The target is a transcriptional regulator with an XRE-family HTH domain from Sphingomonas endophytica.

Target sequence: MKEQAEFADWADFPARLRLARRQLGLNQTDFAAIGSVSLNSQGKYEAGLTEPSASYFASLAAAGVDVHWLLTGQRSAGALDEDLSIVVDAIAPLSGDQRAAILAVIHAFAS

Starting binder, a nanobody numbered sequentially along its chain: DVQLQASGGGSVQAGGSLRLSCVASQNVLRYGENGWYRQVPGSQRERVALIYLDETDYAGSVEGRFTISRDNAKNSIYLQMNNLKPEDSAVYYCRANSGNQYWGQGTQVTVSS

Predicted starting complex, target first:
């Protein structure tokens, strides 16, 4: 029926931030640079001690981090139907070359 | 419709182990953010463990004792809980977050001292 807000997605933000950093293969120093903050600030964000500014999230988004997921736990394609959402999740970690190959296959089916 | 079925809870003495399982009716546990949460009556659900792609993260209170894993062939995630403590007693819920959010019905874990 209705998804209830007993689920406070913000509480998972520090964990998501750590996961996002690990997915990029970066240490805290290099990830902090993406967000234009000090290492100390980044460490506090990842520990859940302080909250980042809007400009921090804008910087992460510009670098390709899924800020919608960071804030809510749901990927940016969360409004898509279930099948389309699964496809998006499957191709999201792929390289540009891998995505291009998939697009070529899709175009072949659509022709 | 996506359904998540959580199982594996039970009663165990402190120091014991349990393994929780969560099986999805569709392929929603492979690519999204998935995890285990727990809730004690009167409190908010708290994150225990997350798995996102091939990375994992744990609440500090369980790190080193609990392990989340995924078996894509069985469309399942697991939580191996070792060295259980009375404070681990709770209802444990699995969650799939792949475009949409889905929750399992919960499985009770009770750890007696």
């Amino acid at each position: 029926m209705k998804e209830q807000a007993e689920f406070a997605d913000w509480a998972d933000f520090p964990a998501r931030l750590r996961l996002a950093r690990r997915q990029l293969g970066l240490n805290q120093t290099d990830f902090a640079a993406i967000g234009s903050v000090s290492l100390n600030s980044q460490g506090k964000y990842e520990a859940g001690l302080t909250e980042p500014s809007a400009s921090y999230f804008a910087s992460l988004a510009a670098a390709g981090v899924d800020v919608h997921w960071l804030l809510t736990g749901q990927r940016s394609a969360g409004a898509l139907d279930e099948d389309l959402s699964i496809v998006v999740d499957a191709i999201a970690p792929l390289s540009g070359d891998q995505r291009a190959a998939i697009l070529a296959v899709i175009h072949a089916f659509a022709s | 419709d996506v359904q998540l079925q959580a199982s594996g809870g039970g009663s165990v003495q402190a120091g014991g182990s349990l393994r929780l399982s969560c099986v999805a009716s569709q392929n929603v546990l492979r690519y999204g953010e998935n995890g285990w949460y727990r809730q004690v009556p009167g409190s908010q659900r708290e994150r225990v463990a997350l798995i996102y792609l091939d990375e994992t993260d744990y609440a500090g209170s369980v790190e080193g004792r609990f392990t989340i894993s995924r078996d894509n062939a069985k469309n399942s995630i697991y939580l191996q809980m070792n060295n259980l403590k009375p404070e681990d007693s709770a209802v444990y819920y699995c969650r799939a977050n792949s475009g949409n959010q889905y929750w399992g019905q919960g499985t009770q874990v009770t750890v007696s001292s």

All structures and binding outcomes here are computational predictions, and none comes from an experiment.

## Design 1: Y52Q

The first parent, meaning the best design so far, is the starting nanobody. Y52Q replaces its CDR2 residue Tyr52, which lies against the target's Leu19, Gln23 and Trp69, hydrogen-bonds to Arg75, and makes a backbone hydrogen bond with Gln23.

With this change, engagement with the target will likely be severely impaired. No reliable pose emerges. Glutamine can still hydrogen-bond, so the missing ingredient is probably the broad aromatic ring that covers the target's leucine and tryptophan.

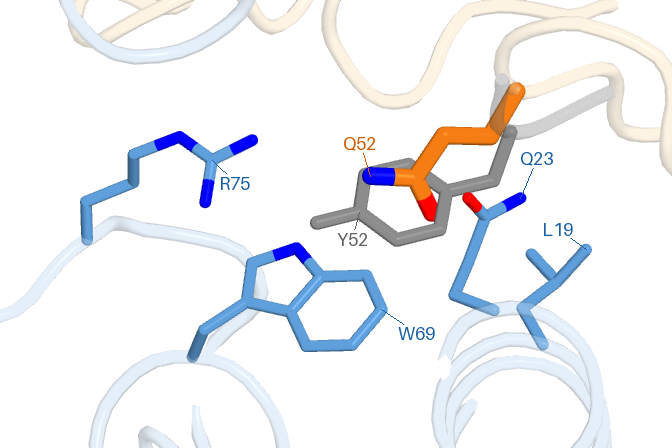
Y52Q with the old side chain in gray, the new one in orange, and target residues Leu19, Gln23, Trp69 and Arg75 in blue. In every panel, a dashed line is a polar contact in that particular model; the text goes by what most predictions agree on, which may be fewer bonds.

## Design 2: D57R

Also in CDR2, the binder's Asp57 forms salt bridges with the target's Arg18 and Arg22 and rests against Ala15 and Leu19. D57R reverses its charge.

For binding to the target, the change is predicted to be very harmful, and the binder's placement becomes uncertain. Arginine would remove the salt bridges and bring positive charge to an already positive stretch of helix, which plausibly explains the loss.

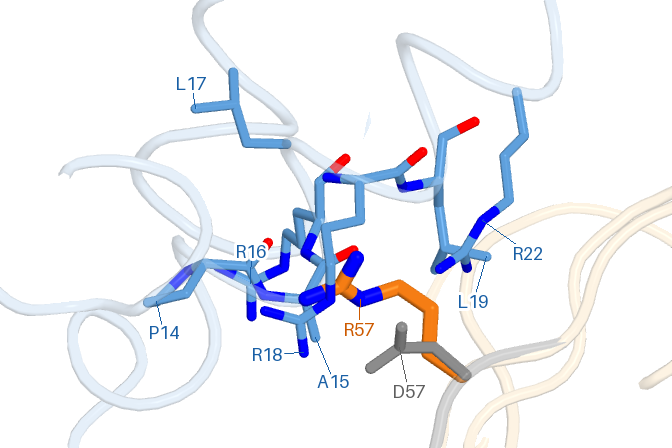
D57R laid onto the parent's pose, with target residues including Ala15, Arg18, Leu19 and Arg22.

## Design 3: L50V

L50V shortens the binder's Leu50, a CDR2 residue that makes a hydrophobic contact with the target's Leu19.

The sequence containing L50V is expected to bind more loosely than the parent, and it has no well-defined pose. Valine is still hydrophobic, but it branches nearer the backbone and may not reach far enough to pack well.

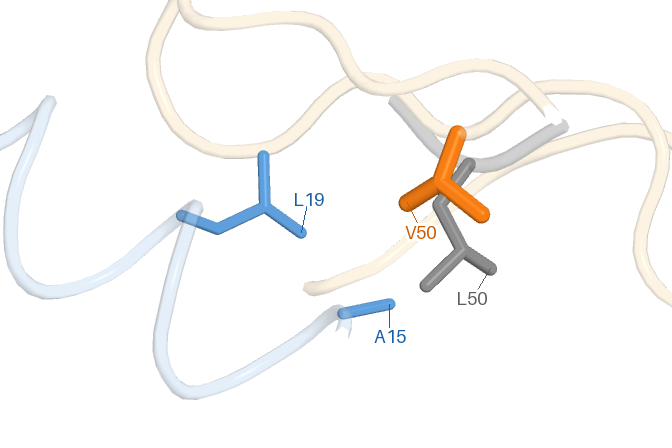
L50V beside the target's Ala15 and Leu19.

## Design 4: S98D

S98D puts a negative charge in CDR3, where the binder's Ser98 only grazes the target's Ser85, Ile86 and Asp89.

In this model, the binder appears no better or worse at binding, so the parent stays. The pose moves, and Asp98 brushes the target's Gly78 and Ala79 instead. Neither side chain finds a firm partner, which may be why the swap matters little.

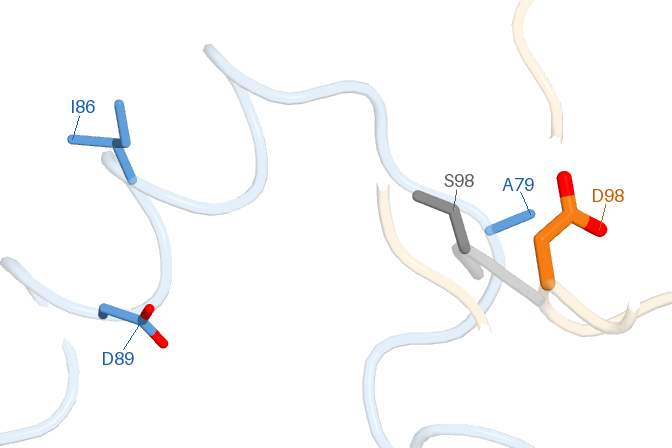
S98D with the target's Ala79, Ile86 and Asp89.

## Design 5: E33D

In CDR1, the binder's Glu33 forms a salt bridge with the target's Arg16, and both packs against and hydrogen-bonds to Trp69. E33D keeps the charge on a shorter side chain.

After E33D, the binder likely binds as before, and the change is not kept. Asp33 retains the Trp69 contacts but loses the salt bridge. Elsewhere, the binder's Glu55 leaves the target's Gln23, and the binder's Arg95 no longer sits near the like-charged Arg16. Either that relief offsets the losses or the bridge contributes little.

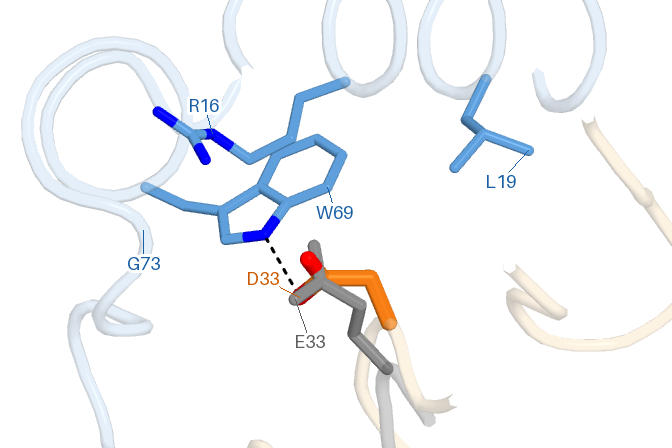
E33D among the target's Arg16, Leu19, Trp69 and Gly73.

## Design 6: E33W

E33W puts a large aromatic group in place of the same glutamate, the partner of the target's Arg16 and Trp69.

The binder is now predicted to hold on far more loosely than the parent does, with no dependable pose. Since aspartate is tolerated without the salt bridge, losing that bridge is unlikely to be the whole explanation. Tryptophan is probably too bulky, and it cannot accept a hydrogen bond as a carboxylate does.

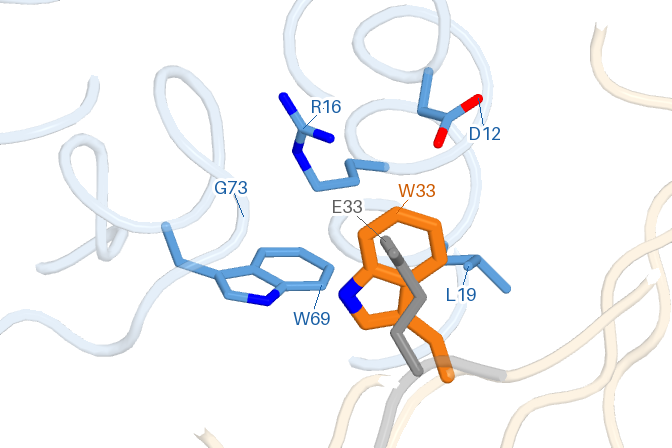
E33W with the target's Asp12, Arg16, Leu19, Trp69 and Gly73.

## Design 7: D57Y

D57Y gives the binder an uncharged ring in place of the aspartate that pairs with the target's Arg18 and Arg22.

If the binder takes on D57Y, its engagement will likely be greatly weakened. The model cannot settle on a pose. Tyrosine adds no positive charge, so repulsion cannot account for both results at this position. Both replacements remove the acid and add bulk, suggesting that a compact negative side chain is what suits it.

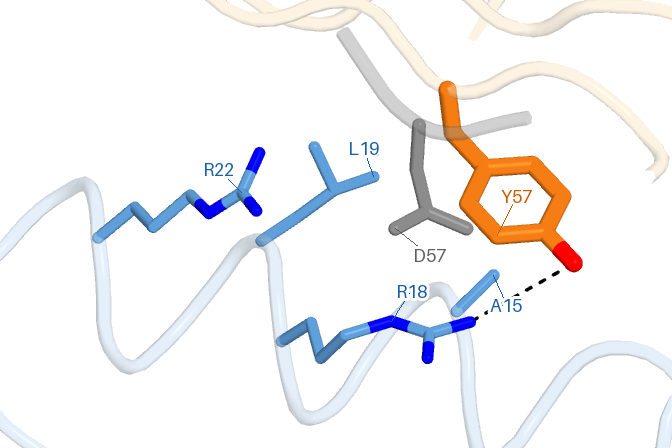
D57Y beside the target's Ala15, Arg18, Leu19 and Arg22.

## Design 8: L50F

L50F enlarges the binder side chain that meets the target's Leu19, while keeping it hydrophobic.

The predicted effect on binding is harmful, and the complex has no trustworthy arrangement. With both a smaller and a larger hydrophobic residue falling short of leucine, shape seems to matter here as well as hydrophobicity.

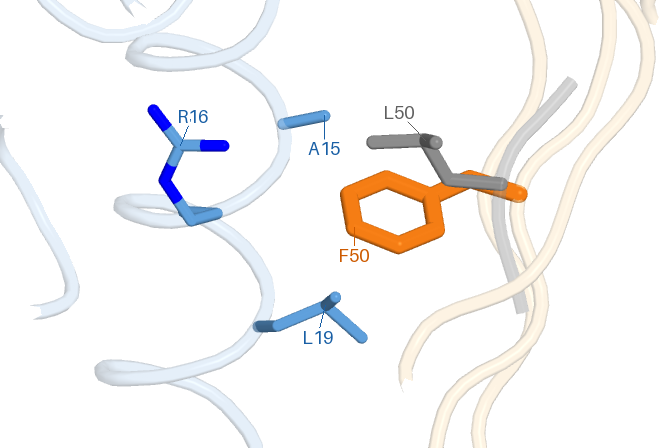
L50F near the target's Ala15, Arg16 and Leu19.

## Design 9: Y31T

The binder's Tyr31, in CDR1, packs against the target's Asp89 and Ala90. Y31T substitutes a small polar residue.

The sequence containing Y31T is predicted to bind more tightly, and it becomes the parent. The binder shifts on the target, leaving Thr31 in only light contact with Arg75. That contact hardly explains the gain. Removing the ring may let the binder settle into a better overall position, a reminder that an existing contact is not necessarily a helpful one.

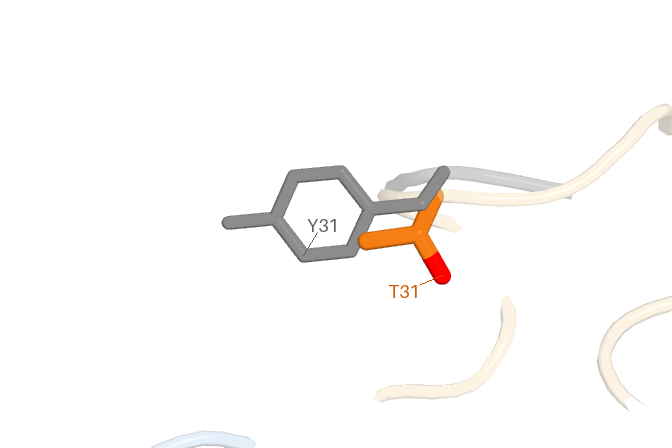
Y31T, with the old binder laid onto the new pose and no target residue near enough to draw.

## Design 10: L50Y

In the new parent, the binder's Leu50 touches the target's Asp12 as well as Leu19. L50Y introduces a ring tipped with a hydroxyl.

In this model, the change leaves the binder much worse at binding, without a credible pose. Like phenylalanine, tyrosine may fit poorly in a space suited to leucine, and its hydroxyl could be costly to bury.

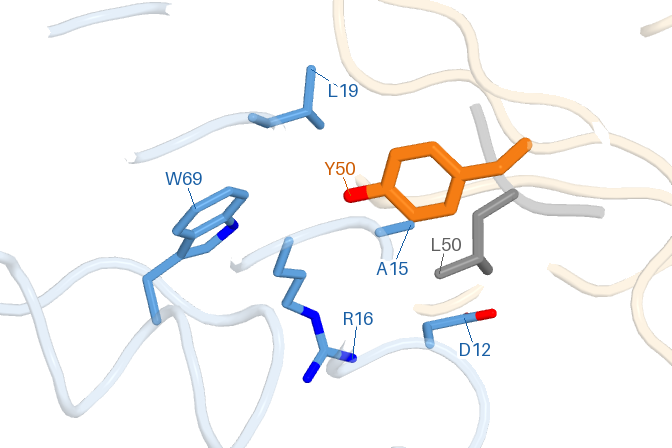
L50Y with the target's Asp12, Ala15, Arg16, Leu19 and Trp69.

## Design 11: Y52K

The binder's Tyr52 now packs only against the target's Trp69. Y52K exchanges it for a flexible, positively charged side chain.

After Y52K, the binder likely binds far more loosely, and where it would sit is unclear. Lysine and glutamine both lack a flat ring, so their shared outcome suggests that aromatic packing on Trp69 matters in either parent's pose.

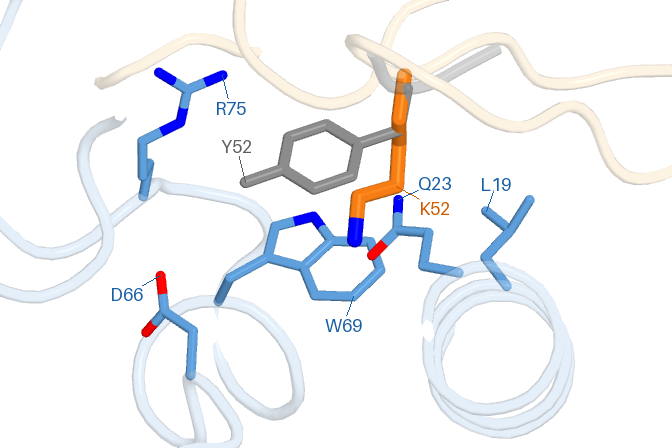
Y52K laid onto the parent's pose, with the target's Leu19, Gln23, Asp66, Trp69 and Arg75.

## Design 12: L50R

L50R places a long, positive side chain where the binder's leucine contacts the target's Asp12 and Leu19.

The binder is expected to grip the target much more loosely than the parent does. No convincing pose forms, although Asp12 might have offered a salt bridge. Arginine probably disrupts the close hydrophobic fit against Leu19, and its charge would also lie near the target's Arg16.

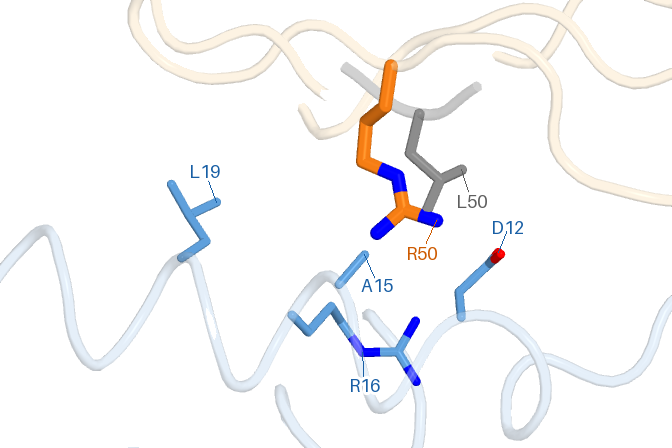
L50R with the target's Asp12, Ala15, Arg16 and Leu19.

## Design 13: S98A

S98A removes the hydroxyl from the binder's Ser98, which has no persistent target contact in this parent.

If the binder takes on S98A, its engagement will likely be enhanced, and this design becomes the parent. Ala98 has no lasting contact either, but the pose shifts and the neighboring Asn97 gains a hydrogen bond to the target's Gln74. The benefit seems indirect, perhaps arising from how CDR3 sits against that target loop.

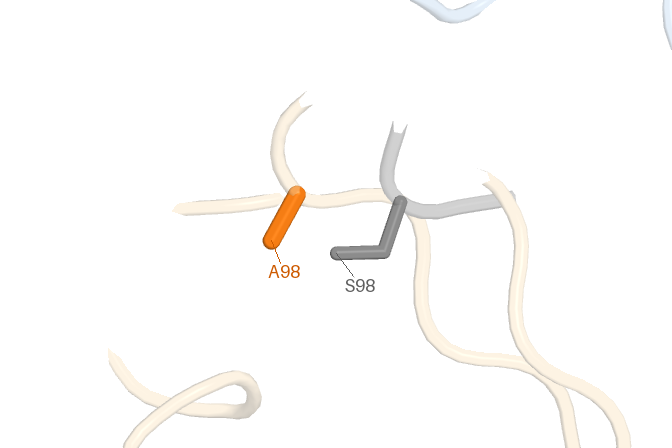
S98A, with no target residue near enough to draw.

## Design 14: G32H

G32H adds a side chain at the binder's Gly32, a CDR1 position with no stable contact on the target.

For binding, the change is predicted to be beneficial, and it joins Y31T and S98A in the parent. His32 packs against the target's Arg75, and the binder's Ala98 gains a backbone hydrogen bond with Gln74. Meanwhile, the binder's Tyr52 gives up packing on Gln23 and Arg75, which it has in the preceding parent, and Asn97 loses its hydrogen bond to Gln74. Histidine's flat ring can lie against arginine, and this may outweigh those losses.

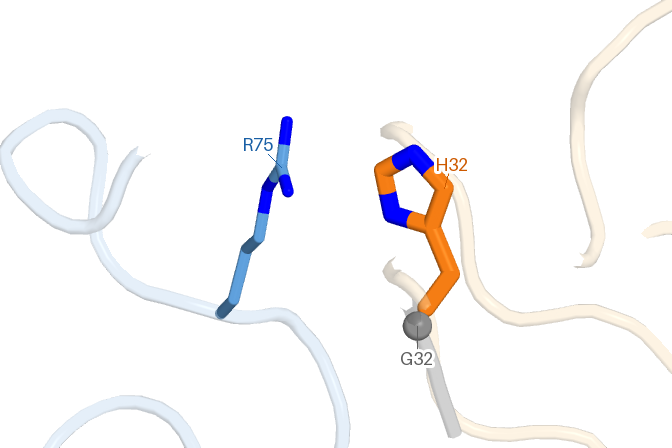
G32H beside the target's Arg75.

## Design 15: G99R

In CDR3, the binder's Gly99 hydrogen-bonds through its backbone to the target's Gln74. G99R adds a long, charged side chain.

The sequence containing G99R is predicted to bind about as tightly as the parent, which stays in place. Arg99 keeps the backbone bond but adds no contact, while the binder's Asn97 loses its packing on Gln74 and Asn100 its backbone bond to that residue. The position probably tolerates the swap because it works through its main chain.

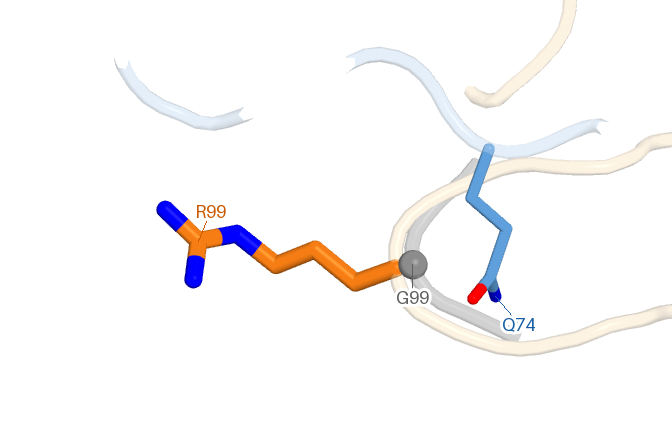
G99R beside the target's Gln74.

## Design 16: R30K

The binder's Arg30, in CDR1, forms a salt bridge with the target's Asp83. R30K keeps the positive charge on a different side chain.

In this model, the binder appears neither better nor worse at binding, and the change is not carried forward. Lys30 has no consistent target contact, suggesting that the salt bridge is worth little, as is common for ion pairs exposed to water.

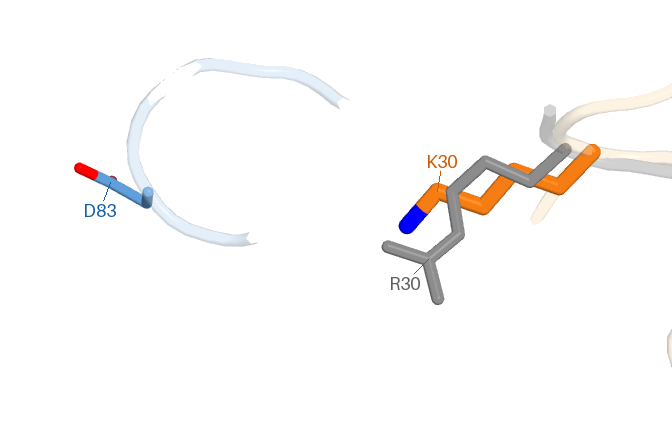
R30K near the target's Asp83.

## The best design and what the target favors

Design 14, carrying Y31T, G32H and S98A, is the best overall. It is predicted to bind far better than the starting nanobody, although its modelled interface is only moderately certain.

Final sequence: DVQLQASGGGSVQAGGSLRLSCVASQNVLRTHENGWYRQVPGSQRERVALIYLDETDYAGSVEGRFTISRDNAKNSIYLQMNNLKPEDSAVYYCRANAGNQYWGQGTQVTVSS

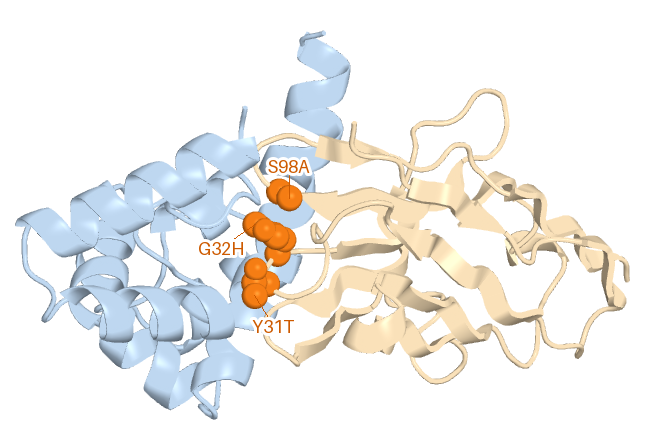
The whole final complex, with the target in pale blue, the binder in pale orange, and side chains that differ from the start as orange spheres.

The predictions favor keeping the binder's CDR2 core: leucine at 50 against the target's Leu19, tyrosine at 52 against Trp69, and aspartate at 57 paired with Arg18 and Arg22. Binder position 33 suits an acidic residue of either length that can hydrogen-bond to Trp69. The binder's Tyr37, Arg47 and Arg95 also engage the target's Asp12, but their importance is untested.

The gains come around the target's loop from Gly73 to Arg75. There the predictions favor threonine at binder position 31, which in the final model hydrogen-bonds to Arg75 and packs on Asp81, histidine at 32 against Arg75, and alanine at 98, within a CDR3 stretch whose backbone bonds to Gln74. Binder positions 30 and 99 look more permissive, on the evidence of one change each.

The predictions argue against altering the size or polarity of the binder's Leu50, removing the ring at 52, replacing the acid at 57, or putting a bulky aromatic residue at 33.